Minibinder recognition of a bacterial DUF86 domain-containing protein

The target was a DUF86 domain-containing protein from bacteria.

Target sequence: MVISSLNIKRIVDLIGFIEECLNELKIFQSISEEEFLSDKRNPAYVESYLRRTLEAMFDISRHILAKTYGYKELEYKKIAKELGNKGVVNQELSEKLFLMAGYRNRMVHFYREITPSELFNIVRNNLTDVEEFIRQIKHFIESYSKEIKL

Starting minibinder sequence: METPEEFLELAYLRTDQSEESIREAVREWRRYAEENGVPAEEEIRRILRGVNRIMRRLFSRVLEKEAQ

Co-folded model of the target and the binder:
């Protein structure tokens, strides 16, 4: 693995952005699905923050693949696969990121709506996968910093 | 070699964002600054003006408590 030219500030800034988005999304973990669905602004709010979270995660991932392995312009599903193939994240997280790429693709295609109940389910059950992504990226960067100090 | 900004960003990434871990990152920064001839207090304040809000808030809180 050749680790050079990683923009650490950009990665830290994107992680901070993801953490802010997670804080907004976690508000909905303490309410029932009935309460969530009672206000049509809730699904819109969650979709907006979830989309931004996923885009930031894939921006970090694309940056790492480009700078450490020379990849160019990969679509999100391929990014998820290659992160696992290169050991940036473990295989379990790679598979979860592949599913997340599918959700993000649906969010940007106006004819492939994600239902309010799906959004609630993601917020209730899948935010830990975002936290795990952050943890594994921090671990990867820690290895990077040890190599660069040489 | 790391720039001062990169050093602080990397030290921050190693924290769990607890107050104690941020204090340890500040101690690491001060050792780095001394070893590299960097004006520790002046430069950390400069760097923090350009970082994300979470990092700025956590470090500023620790630095403010030390000044009291």
């Amino acid at each position: 693995m050749v680790i050079s030219s990683l923009n650490i500030k950009r990665i830290v800034d994107l992680i901070g952005f993801i953490e802010e988005c997670l804080n907004e999304l976690k508000i909905f973990q303490s309410i029932s699905e009935e309460e969530f669905l009672s206000d049509k602004r809730n699904p819109a709010y969650v979709e907006s923050y979830l989309r931004r979270t996923l885009e930031a995660m894939f921006d970090i991932s694309r940056h790492i693949l480009a700078k450490t392995y020379g990849y160019k312009e990969l679509e999100y599903k391929k990014i998820a696969k290659e992160l696992g193939n290169k050991g940036v994240v473990n295989q379990e997280l790679s598979e979860k990121l592949f599913l997340m790429a599918g959700y993000r693709n649906r969010m940007v295609h106006f004819y492939r709506e994600i239902t309010p109940s799906e959004l609630f389910n993601i917020v209730r059950n899948n935010l830990t996968d975002v936290e795990e992504f952050i943890r594994q990226i921090k671990h990867f960067i820690e290895s990077y910093s040890k190599e660069i100090k040489l | 070699m790391e720039t001062p900004e990169e050093f602080l960003e990397l030290a921050y990434l190693r924290t769990d964002q607890s107050e104690e871990s941020i204090r340890e990152a500040v101690r690491e920064w001060r050792r780095y600054a001394e070893e590299n001839g960097v004006p520790a207090e002046e430069e950390i304040r400069r760097i923090l003006r350009g970082v994300n809000r979470i990092m700025r808030r956590l470090f500023s809180r620790v630095l403010e408590k030390e000044a009291q």

All structures and binding outcomes described here were computational predictions, and none was measured.

1. The first design carried Y12->K, in helix 1 of the binder, where the tyrosine had rested against target V12. Predicted affinity fell sharply, and the starting sequence remained the parent. The variant could not be placed on the target with confidence. A charged, flexible lysine was probably a poor substitute for an aromatic ring over the nonpolar valine.

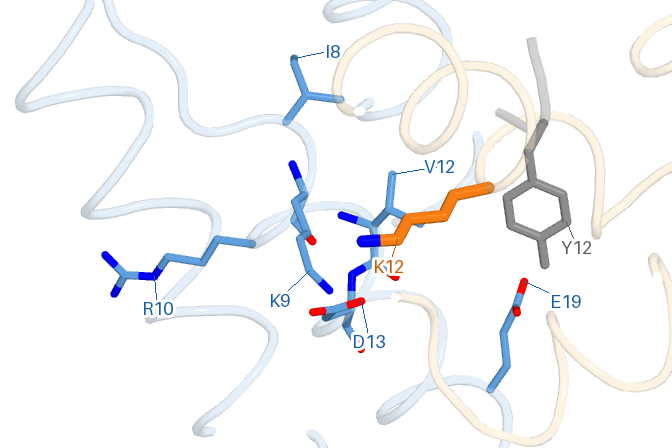
Y12->K laid onto the parent's pose, with the old side chain in gray, the new one in orange and target residues, including K9, V12 and D13, in blue. Only one of the repeated predictions is pictured each time, with dashes for its possible hydrogen bonds; the discussion ignores those that don't recur across predictions.

2. In E9->S + L58->N, the helix 1 glutamate had lain against target K9 and V12, close to the like charge of target D13, while the helix 4 leucine had no stable contact. Computed binding went up markedly, and this became the parent sequence. Binder S9 only grazed target I8, K9 and V12, binder N58 stayed out of the interface, and binder N52 gained a hydrogen bond to target D13. Relief of repulsion or crowding at position 9 was a plausible cause, although neither mutation was tested alone.

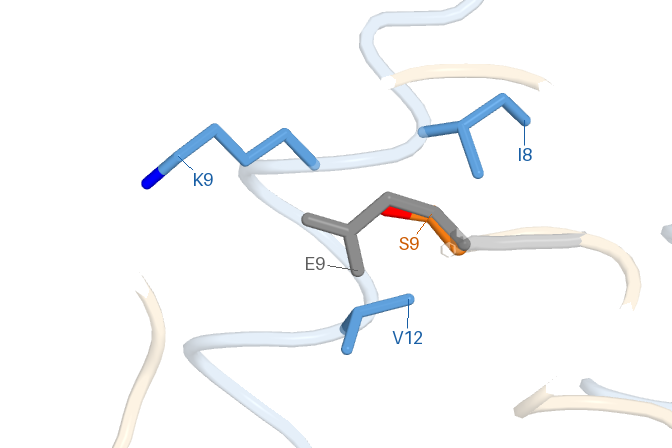
E9->S beside target I8, K9 and V12.

3. The mutation N52->Q lengthened a binder loop residue that had hydrogen-bonded to the backbone of target V12 and to target D13, against which it also packed. The design was far inferior by the score and was dropped. No reliable binding mode emerged. Glutamine kept the amide, but its extra methylene probably carried that group beyond the point where it could meet both partners.

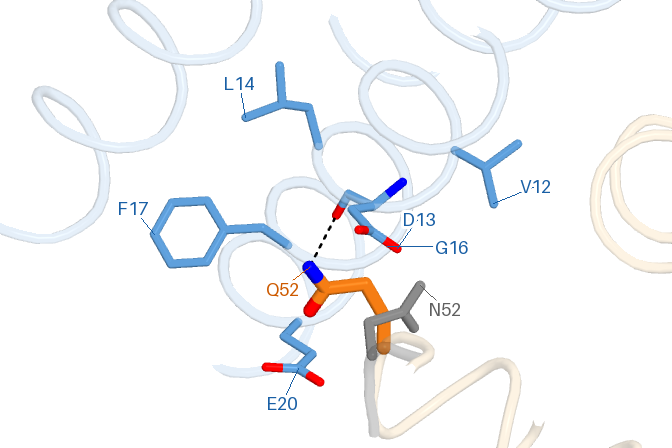
N52->Q with target V12, D13, G16 and E20.

4. R27->A removed an arginine from binder helix 2 that had made no lasting contact with the target. Predicted affinity was much lower, so the parent sequence was kept. The model no longer settled on a trustworthy complex, a result that the contacts did not explain.

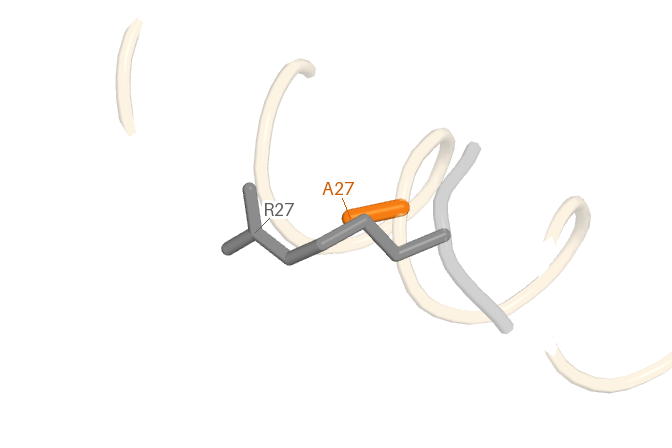
R27->A, with no target residue near enough to be drawn.

5. The next design combined M1->W + L10->Q. The binder's terminal methionine had no regular partner, whereas its helix 1 leucine had packed against target I8 and S145. Computed binding went down steeply, and both mutations were discarded. The binder's placement became uncertain. A polar amide may have been ill suited to the surface of target I8, but the tryptophan could also have contributed.

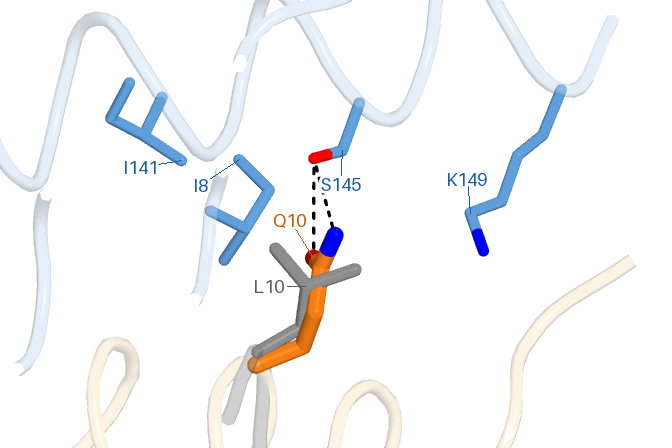
L10->Q with target I8, I141, S145 and K149.

6. E6->Q + E34->R replaced glutamates in binder helices 1 and 2, neither of which had touched the target consistently. The pair was predicted to weaken binding and was not retained. Binder Q6 nevertheless formed a hydrogen bond to the backbone of target L6, and binder S9 settled against target I8, while the new arginine found no partner. These added contacts did not account for the decline.

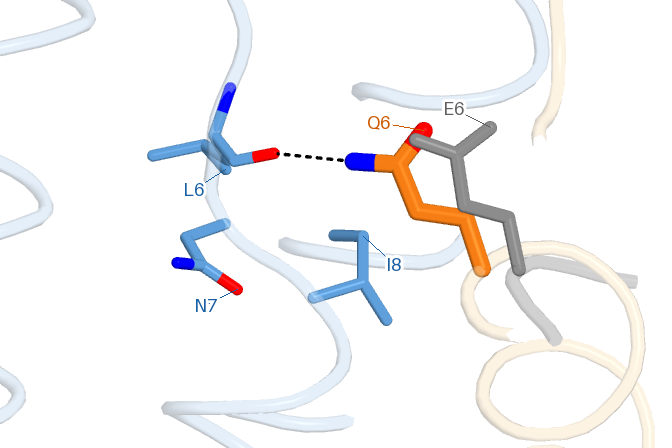
E6->Q beside target L6, N7 and I8.

7. With S60->T, a methyl group was added to a residue of binder helix 4 that had lain outside the interface. Predicted affinity was essentially unchanged, and the parent sequence stood. The threonine likewise did not engage the target. Binder L10 lost its contact with target S145, which suggested that this part of the leucine's packing mattered little.

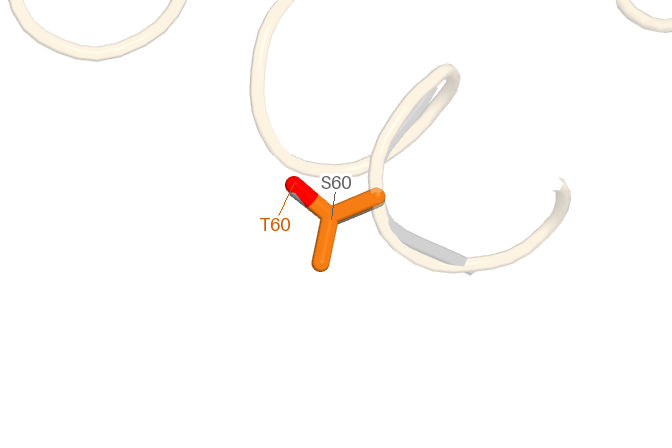
S60->T, with no target residue within drawing range.

8. Two hydrophobic binder residues were exchanged in L13->F + I54->L. The helix 1 leucine had sat among target V12, K138 and I141, and the helix 4 isoleucine against target E20. Predicted affinity fell a long way, and neither mutation was kept. No dependable complex was obtained. Phenylalanine may have been too bulky for the space between the target helices, though its effect could not be separated from the altered branching at position 54.

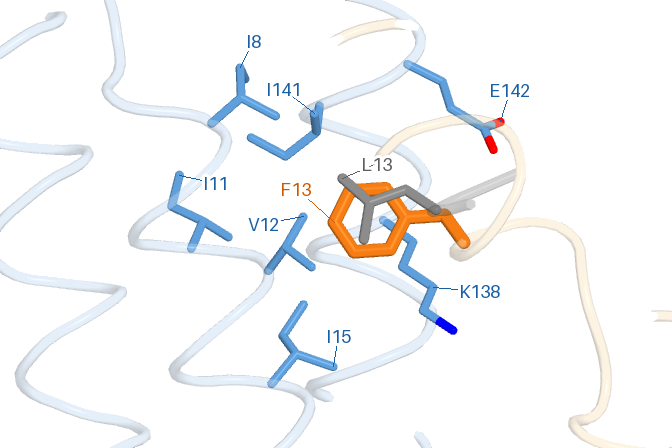
L13->F among target residues including V12, I15, K138 and I141.

9. G50->E introduced a side chain at the end of binder helix 3, where the glycine backbone had hydrogen-bonded to target K9. By the score, the design was greatly inferior, and glycine stayed. Although a glutamate might in principle have paired with the lysine, no convincing bound arrangement was found. The turn into the loop may have depended on glycine's small size or backbone freedom.

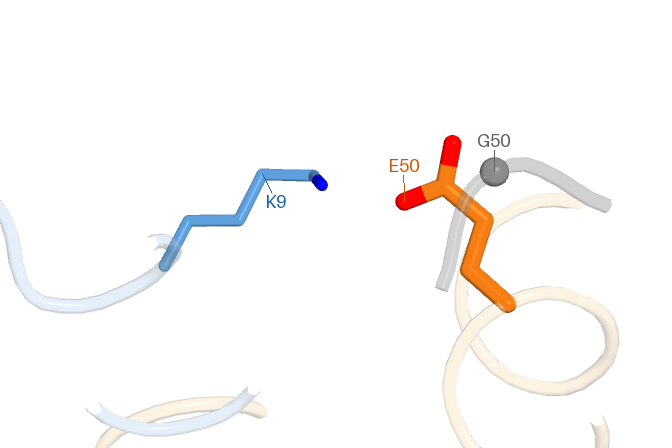
G50->E laid onto the parent's pose, next to target K9.

10. In L10->F + R53->E, the binder leucine had contacted target I8 and S145, and the helix 4 arginine had formed a salt bridge with target E20. The combination was predicted to weaken binding severely and was set aside. The geometry of the complex was left unresolved. Charge reversal probably turned attraction to target E20 into repulsion, and the larger ring may have fitted poorly, but their shares were unknown.

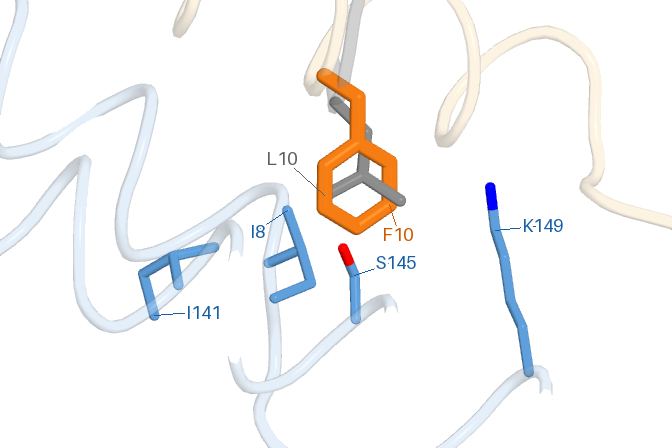
L10->F with target I8, I141, S145 and K149.

11. V51->A trimmed a binder loop residue that had only brushed target D13. Predicted affinity rose, and the mutation joined E9->S + L58->N in the parent sequence. The alanine made no persistent contact, while binder E5 gained packing against target K9. A smaller side chain may have let the loop sit more easily beside the aspartate, whose charge offered little to a valine.

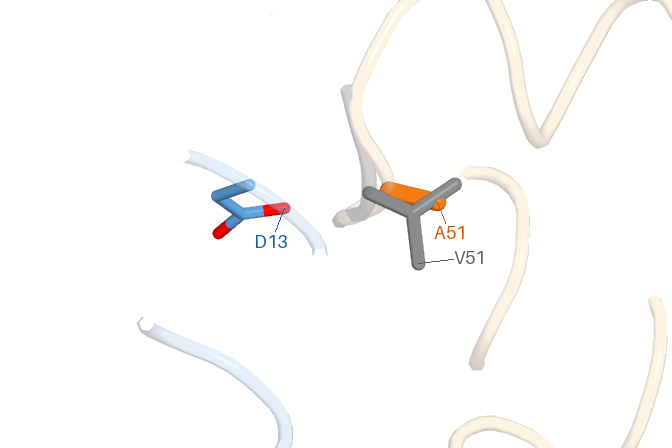
V51->A beside target D13.

12. The mutation S9->I returned to binder helix 1, where the serine had lightly touched target I8, K9 and V12. Computed binding went down substantially, and serine was retained. The isoleucine packed against target K9 and V12, but binder E6 and L10 both lost contact with target I8. Its bulk probably displaced the helix, a reading consistent with the earlier gain when glutamate gave way to serine.

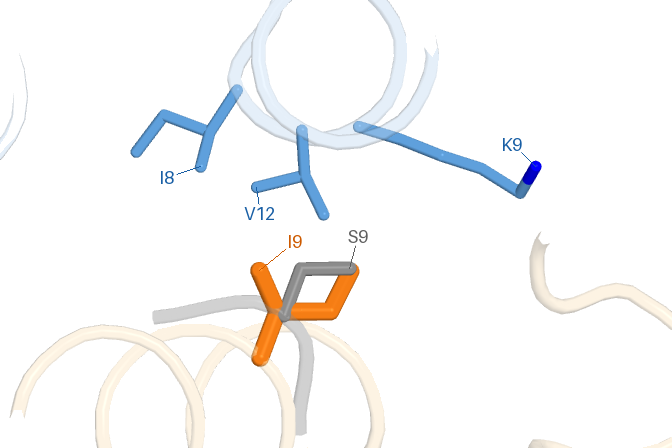
S9->I beside target I8, K9 and V12.

13. Q17->G removed the side chain of a residue in the loop after binder helix 1 that had hydrogen-bonded to target E19. The design was superior by the score and became the parent sequence. Glycine made no regular contact, so the contacts did not explain the gain. An exposed hydrogen bond competes with water and may have been worth less than added freedom in the loop.

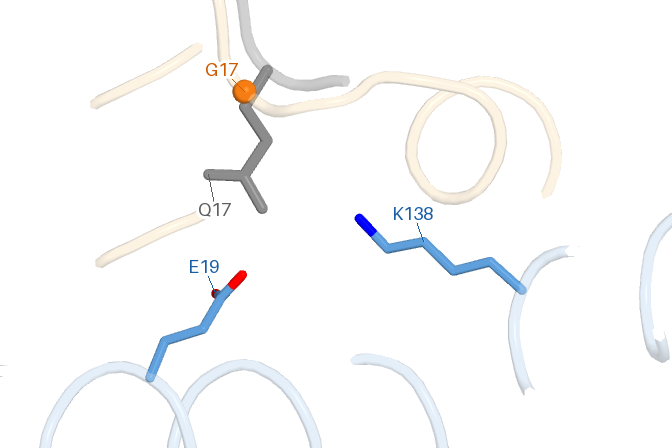
Q17->G with target E19 and K138.

14. I54->H altered binder helix 4, where the isoleucine by then covered target G16, E19 and E20. Predicted affinity was far lower, and the mutation was rejected. Histidine packed only against target E19. Binder E6 also lost contact with target I8, and binder T15 lost its backbone hydrogen bond to target K138. The flat, polar ring probably fitted the shallow surface at target G16 less well, unsettling the wider interface.

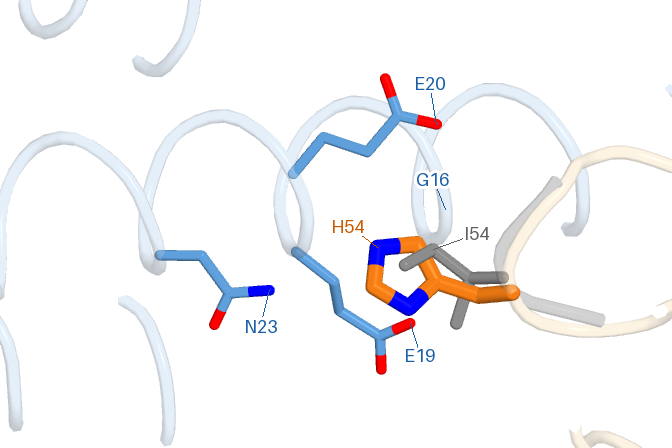
I54->H with target G16, E19, E20 and N23.

15. N52->E placed an acid in the binder loop, where asparagine had made hydrogen bonds to target D13 and the backbone of target V12. Computed binding went down heavily, leaving the parent sequence in place. The variant had no well-defined position on the target. Like glutamine, glutamate was probably too long, and it also lacked a side-chain donor and brought negative charge toward the aspartate.

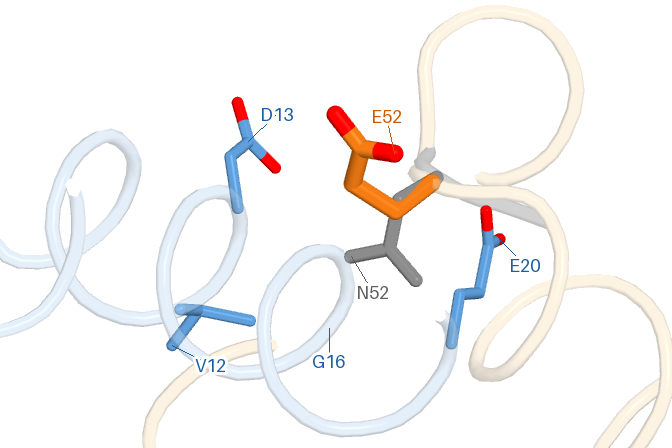
N52->E with target V12, D13, G16 and E20.

16. R27->A was tried again, now in a parent sequence containing V51->A and Q17->G, with the helix 2 arginine still outside the interface. Predicted affinity held about level, and the mutation was not adopted. The alanine did not engage the target, and binder E6 lost its packing on target I8. The contrast with design 4 suggested that the earlier loss reflected that sequence background or variability in the prediction.

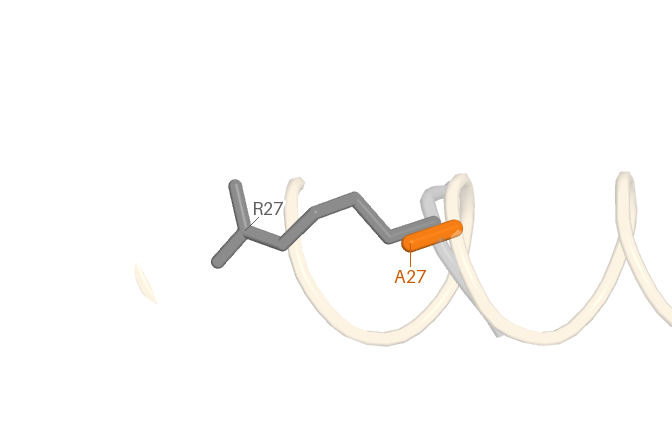
R27->A, with no target residue close enough to appear.

17. E6->I substituted a hydrophobic side chain for the binder helix 1 glutamate, which in this parent leaned on target I8. Computed binding stayed much the same, and glutamate was kept. The isoleucine formed no lasting contact despite the nonpolar surface nearby, implying that this peripheral interaction contributed little.

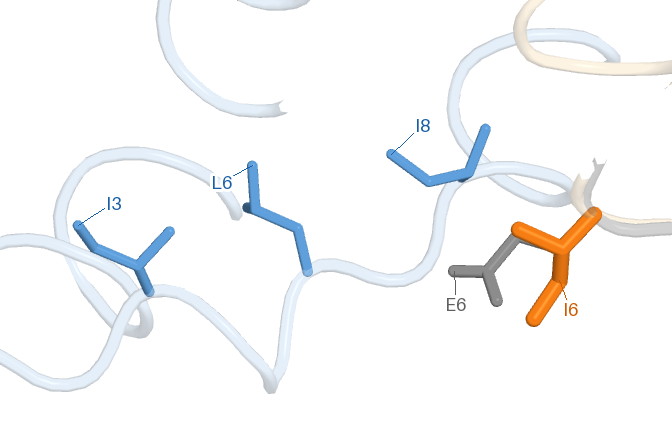
E6->I near target I3, L6 and I8.

The best sequence was that of design 13, which carried E9->S + Q17->G + V51->A + L58->N. Its predicted affinity was far higher than that of the starting binder, and its interface was modelled with confidence.

Final minibinder sequence: METPEEFLSLAYLRTDGSEESIREAVREWRRYAEENGVPAEEEIRRILRGANRIMRRNFSRVLEKEAQ

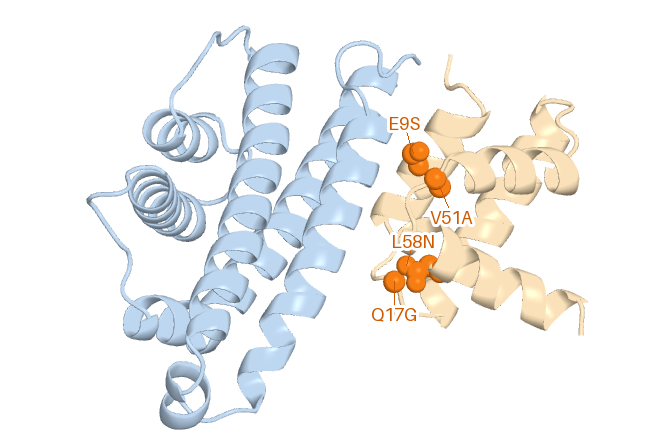
The final complex, with the target in pale blue, the binder in pale orange and the side chains that differ from the start as orange spheres.

The predictions favored a binder that met this target with two segments. In helix 1, binder L10 packed against target I3 and I8, binder Y12 against target V12, and binder L13 among target V12, K138 and I141. Leucines and an aromatic ring suited this surface. Designs with lysine at 12, glutamine at 10, or phenylalanine at 10 or 13 had much lower predicted affinity, although only the lysine was tested alone. Around this core, binder E5, E6, R14 and T15 met target K9, I8, E142 and K138, respectively.

In the segment from binder position 50 to 54, the predictions favored glycine at 50 for a backbone hydrogen bond to target K9, the short amide of asparagine at 52 for target V12 and D13, and an aliphatic isoleucine at 54 over target G16, E19 and E20. Arginine at 53 complemented target E20, though its contribution was never isolated. Small residues were favored at binder positions 9, 17 and 51. The changes to avoid, by these predictions, were bulk at 9, a longer side chain at 52, histidine at 54, and acids at 50, 52 and probably 53.